Interviewer: The target is the molybdopterin synthase sulfur carrier subunit: MIKVLFFASYRDRLGCDQLEVDAGVATVAALKEELAQRGELWKTILQDRKTLVAVNQVMTKDSASISDGDEVAFFPPVTGG

The starting design is a 94-residue minibinder: MSAEGLVREASKILKILKKAVHDPNLKDQDELKSGYASMAEQYLELARMLPKMSKSQRRKAEKYMSGFFSLIESAAKKGNKHAQEALKVIIAAQ

Modelled complex:
């Protein structure tokens, strides 16, 4: 299982601070695609180029590999910035 | 969100962004420009909640606020435009 966290305004907008996803996804990009299927707001947030991502507390990019037991956090840029 | 939850979230974000700012191999400024804005948002969210926190929670929150401010201020003094904007956001809110 991969643990997914949503911080700050993303937590509030999605109504979700964390969830778990099967470890079948190999990259952050694949994880984003799977989560985007949850709805239009999920798609908007996860496909936003400005969305920050960290894997195991290290900021990284959509191309990053992820494995079983990893923690992936998504958090927003500040609006108006 | 509860004060405890907010303090715990701030701790995680500070840890992530502190590593990012000090990572000599982190490619970029693009990944970090939103990071300074996120630090300012966390600072202000903690500040807004301070009156509702227990003494123990306030101590943790102020520690994390100091951490966010220190990272922002240090980068702003070195000429980082995004840190300068984040610092302005904190000052304007007070």
């Amino acid at each position: 299982m991969i643990k997914v966290l949503f911080f700050a305004s993303y937590r509030d907008r999605l109504g979700c601070d964390q969830l778990e996803v099967d470890a079948g996804v190999a990259t952050v990009a694949a994880l984003k695609e799977e989560l985007a299927q949850r709805g239009e707001l999920w798609k908007t947030i996860l496909q936003d180029r400005k969305t920050l991502v960290a894997v195991n507390q290290v900021m990284t990019k959509d191309s990053a590999s992820i494995s079983d037991g990893d923690e992936v956090a998504f958090f927003p840029p500040v609006t108006g910035g | 969100m509860s004060a405890e939850g907010l303090v715990r979230e701030a701790s995680k974000i500070l840890k992530i962004l502190k590593k990012a700012v000090h990572d000599p191999n982190l490619k970029d400024q693009d990944e970090l420009k939103s990071g300074y804005a996120s630090m300012a948002e966390q600072y202000l969210e903690l500040a807004r909640m301070l009156p509702k926190m227990s003494k123990s929670q306030r101590r943790k929150a102020e520690k994390y606020m100091s951490g966010f401010f220190s990272l922002i201020e240090s980068a702003a003094k070195k000429g980082n435009k995004h840190a300068q904007e984040a610092l302005k956001v904190i000052i304007a809110a007070q």

Where do they meet?

Designer: Binder helices 1 and 2 cover a largely hydrophobic patch formed by target strand residues F7, L52, A54 and F75, with M59 and P76 to V78 in loops. Target R11 offers a charge from a nearby helix. All structures and outcomes here are computed, and none has been measured.

Interviewer: What does M1P/E85R do to the binder?

Designer: M1 rests against target R11, while E85, in helix 4, has no stable contact. Predicted affinity rises, making this variant the parent, on which further substitutions are made. P1 still meets R11 and R85 has no consistent partner here, so the contacts don't explain the gain.

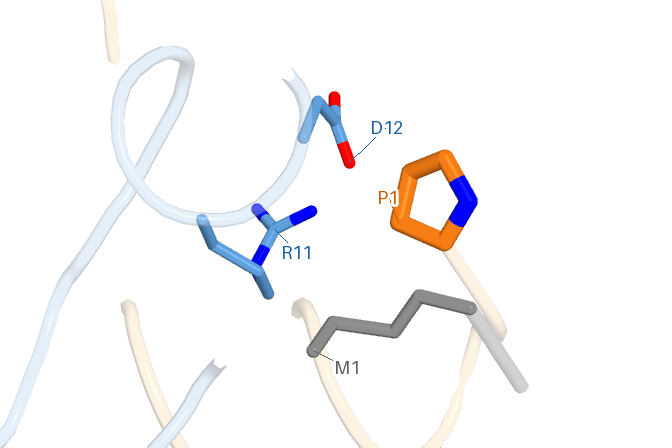
M1P beside target R11 and D12, with the old side chain gray, the new one orange and target residues blue. Only one of the repeated predictions is pictured each time, with dashes for its possible hydrogen bonds; the text follows the consensus of the predictions, so the two can differ.

Interviewer: And L17F, where the helix 1 leucine touches target F75?

Designer: It is predicted to be neutral, so L17 stays. The ring reaches target M59 as well as F75, apparently without net benefit.

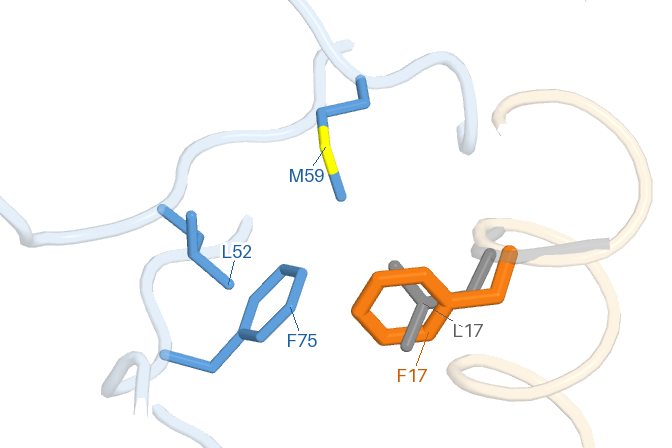
L17F with target L52, M59 and F75.

Interviewer: What about E31V/S38L in helix 2?

Designer: E31 lies against target M59, and S38 against F75. Predicted affinity rises sharply, and both substitutions carry forward. V31 contacts target L52 and M59, while L38 spans F75 and V78. Replacing polar side chains probably suits this greasy surface, though neither change can be credited alone.

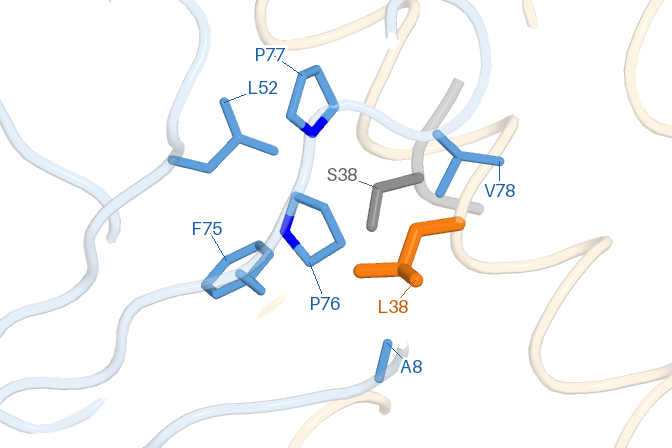
S38L with target L52, F75, P76 and V78.

Interviewer: In helix 1, I13 leans on target F7. How does I13M fare?

Designer: The calculation favors it, and it becomes the parent. M13 touches both F7 and F75 of the target, suggesting that a longer, flexible chain can bridge the two rings.

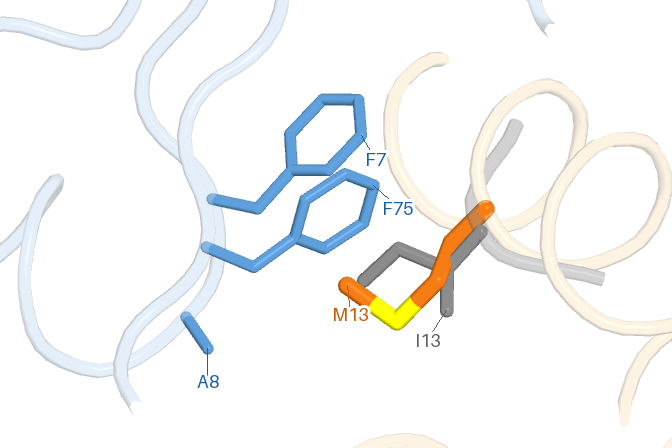
I13M with target F7, A8 and F75.

Interviewer: What happens with R8T/E9V?

Designer: R8 only grazes target D17. E9 lies against target F7 and R11, forming a salt bridge with R11 and a hydrogen bond to the A8 backbone. The variant is predicted to be strongly deleterious. T8 has no lasting contact and V9 keeps only F7, so losing the glutamate's polar bonds is the likeliest cause.

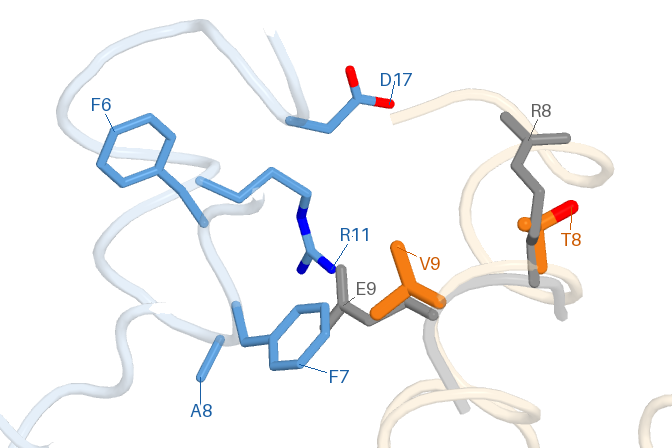
R8T/E9V with target F7, A8, R11 and D17.

Interviewer: Suppose M13, against target F7 and F75, is replaced through M13W?

Designer: Predicted affinity falls steeply. No reliable bound arrangement emerges, so there are no contacts to interpret. Tryptophan may simply be too bulky here.

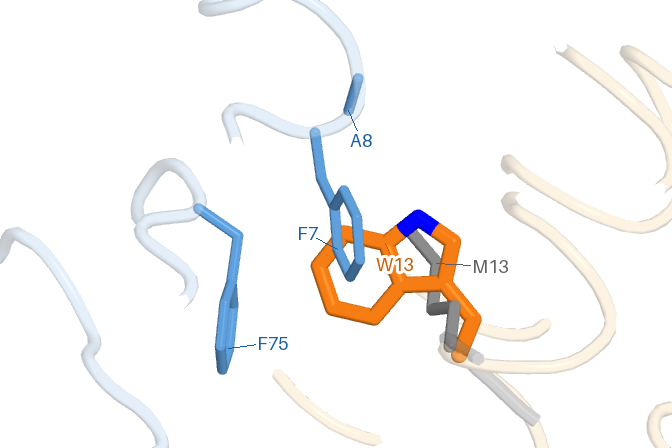
M13W with target F7, A8 and F75.

Interviewer: And K33L/S34I, in helix 2?

Designer: Both original residues hydrogen-bond to the target's backbone, K33 at T79 and S34 at V78. The pair is expected to reduce affinity greatly. L33 has no regular partner, I34 meets target L52 instead, and binder M13 loses target F75. The target's tail probably needs polar partners for its backbone.

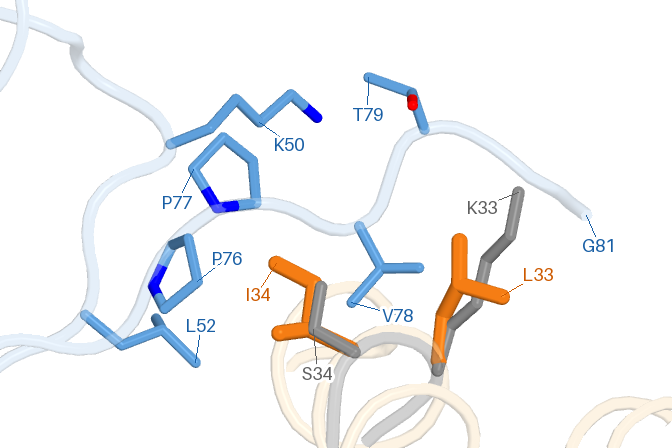
K33L/S34I with target L52, V78 and T79.

Interviewer: What does A20G/V31A do?

Designer: In this parent, A20 just brushes target M59, and V31 brushes L52 and M59. The calculation disfavors the variant. G20 still skims M59, A31 skims only L52, and binder M13 loses target F75. Packing may loosen, or glycine may destabilize helix 1.

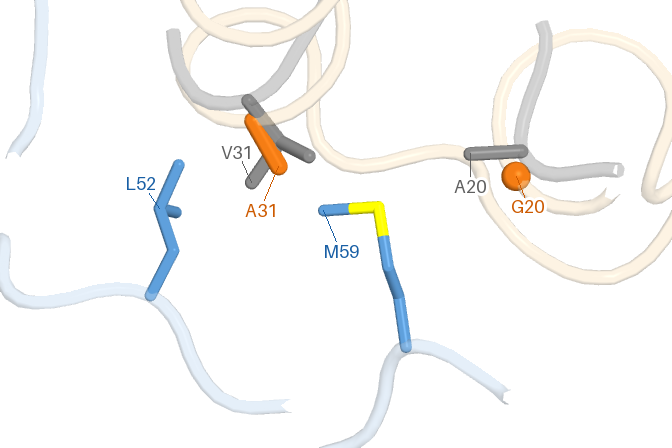
A20G/V31A with target L52 and M59.

Interviewer: How about S34E/L38A?

Designer: S34 bonds to the backbone of target V78, and L38 covers F75, P76 and V78. There is a large fall in predicted affinity. E34 keeps the hydrogen bond and adds target L52 and P77, but A38 hardly reaches V78. That points to the missing leucine, although the glutamate could also contribute.

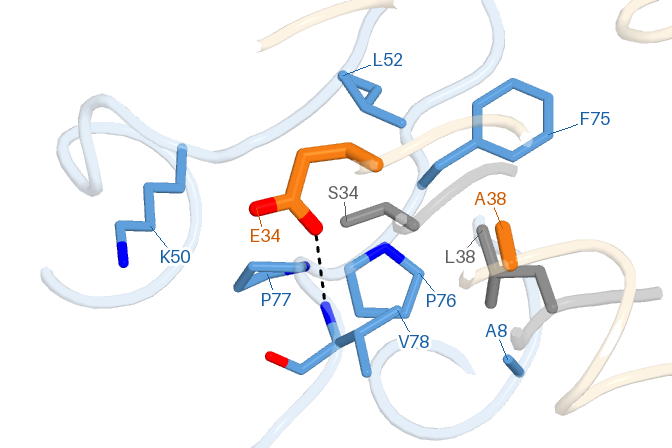
S34E/L38A with target L52, F75, P76, P77 and V78.

Interviewer: Binder R85 now sits against target G81. What of R85V?

Designer: Predicted affinity is essentially unchanged, and the parent keeps R85. Valine makes no persistent contact, which suggests that touching the target's last residue is worth little.

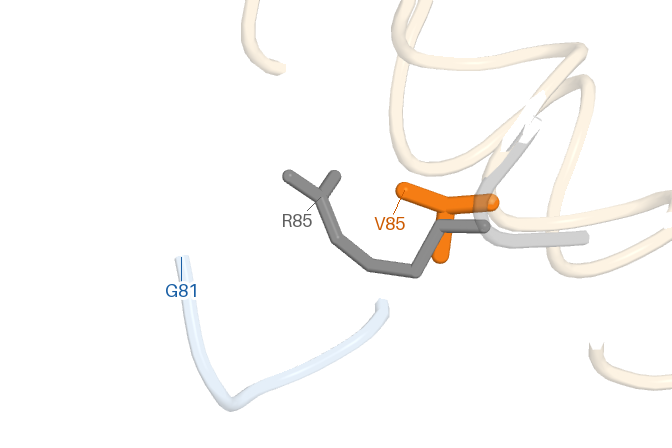
R85V with target G81.

Interviewer: What about K12L/I16M, in helix 1?

Designer: K12 touches target L5 and forms a salt bridge with E71, close to the like-charged K3. I16 nestles among target F7, A54, Q57, M59 and F75. The calculation strongly disfavors this pair. L12 contacts only F7, and M16 loses A54 and M59. Branched isoleucine may fit that hollow better, but its loss is not separated from that of the lysine.

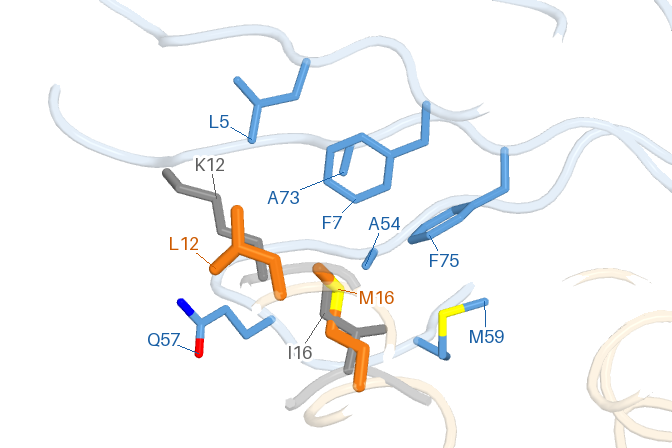
K12L/I16M with target L5, F7, A54, Q57, M59 and F75.

Interviewer: And P1D/E9W?

Designer: P1 touches target R11, while E9 engages F7, R11 and the A8 backbone. Affinity is expected to drop substantially. D1 has no stable contact, and W9 lies against target L5, F7 and D17. Aromatic packing apparently cannot replace the salt bridge and hydrogen bond.

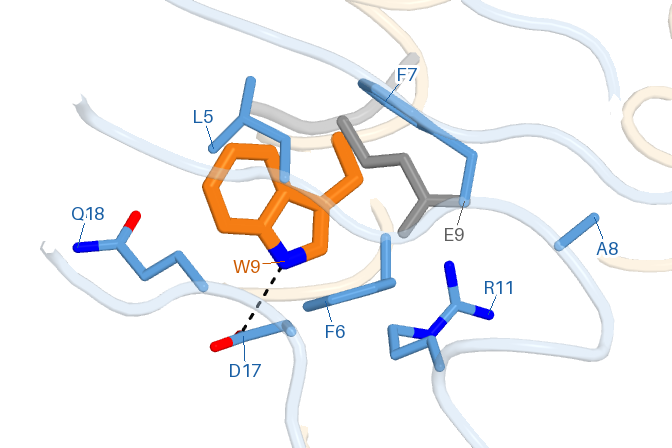
E9W with target L5, F7, A8, R11 and D17.

Interviewer: How does K12E/R85Y compare with the parent?

Designer: K12 sits by target L5 and K3 and pairs with E71, while R85 meets G81. The variant is predicted to be neutral and is not kept. E12 touches target F7 and hydrogen-bonds to Q57, despite the nearby negative E71, and Y85 only skims G81. The new contacts may offset the lost salt bridge, which seems dispensable.

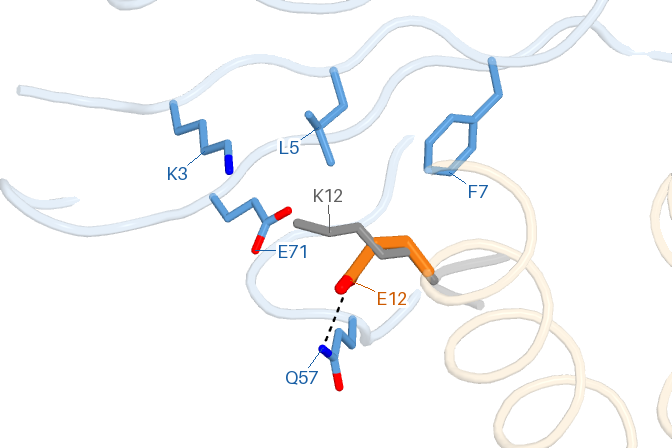
K12E with target K3, L5, F7, Q57 and E71.

Interviewer: What does M13K do at the methionine's contact with target F7 and F75?

Designer: It is predicted to be highly deleterious. K13 retains F7 but loses F75. Lysine is long and flexible like methionine, so the likely problem is placing a charge in a hydrophobic patch.

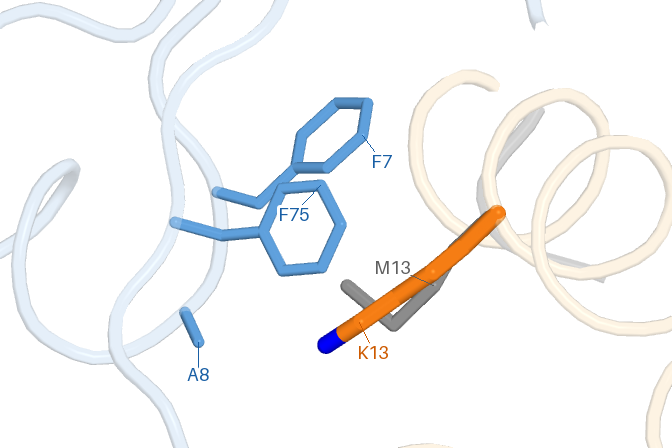
M13K with target F7, A8 and F75.

Interviewer: And K12H/E45Y?

Designer: K12 has its contacts with target L5 and E71. E45, in helix 2, forms a salt bridge with target R11, near the like-charged D12. Predicted affinity falls. H12 rests on target F7, and Y45 scarcely reaches R11. Both salt bridges go, but since the K12E variant tolerates losing one, the E45 bridge is the likelier cost.

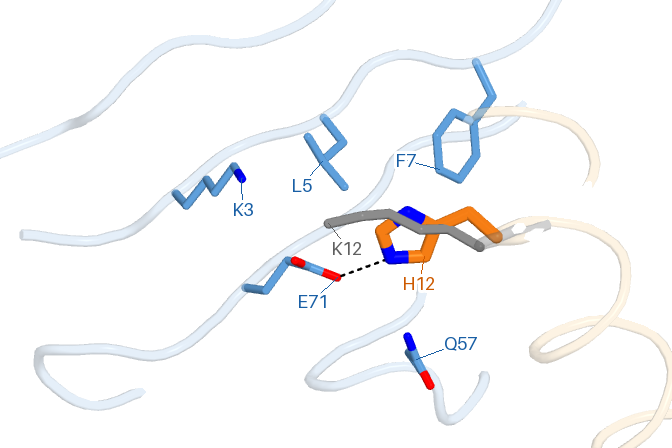
K12H with target K3, L5, F7, Q57 and E71.

Interviewer: What about K33F/R85K?

Designer: K33 bonds to the backbone of target T79, and R85 touches G81. Together the substitutions are expected to reduce affinity. F33 finds no steady partner, while K85 meets target G80. Position 85 tolerates valine, so the lost hydrogen bond is the more plausible reason.

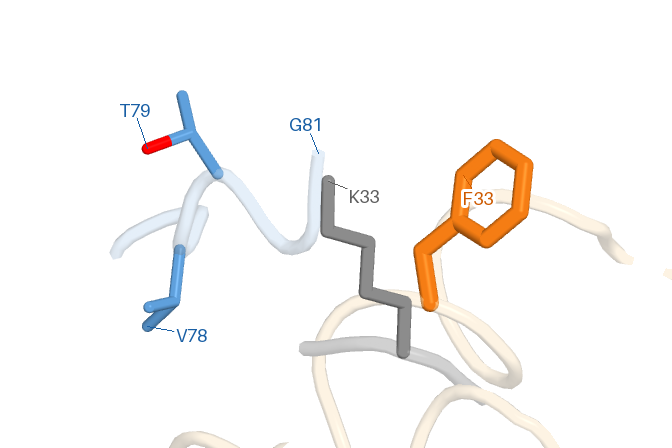
K33F with target V78, T79 and G81.

Interviewer: Which variant ranks highest overall?

Designer: The one carrying M1P/I13M/E31V/S38L/E85R, with a confidently modelled interface and predicted affinity far above the start. Its sequence is: PSAEGLVREASKMLKILKKAVHDPNLKDQDVLKSGYALMAEQYLELARMLPKMSKSQRRKAEKYMSGFFSLIESAAKKGNKHAQRALKVIIAAQ

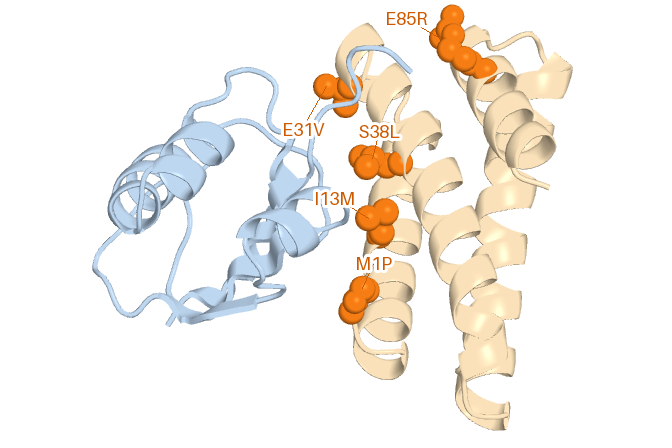
The final complex, with the target pale blue, the binder pale orange and side chains that differ from the start as orange spheres.

Interviewer: So what does this target want from a binder?

Designer: The predictions favor a fitted hydrophobic center: binder M13 across target F7 and F75, I16 reaching A54 and M59, and L38 over F75, P76 and V78, perhaps helped by V31 near L52. Around it they favor polar side chains, with binder E9 and E45 pairing with target R11, and binder K33 and S34 bonding to the backbone of the target's tail. Binder positions 17 and 85, and possibly 12, allow some variation.

They disfavor tryptophan or lysine at 13. On the less direct evidence of paired substitutions, they also argue against methionine at 16, shrinking the residues at 20, 31 or 38, and trading the polar contacts at 9, 33, 34 or 45 for hydrophobic or aromatic side chains.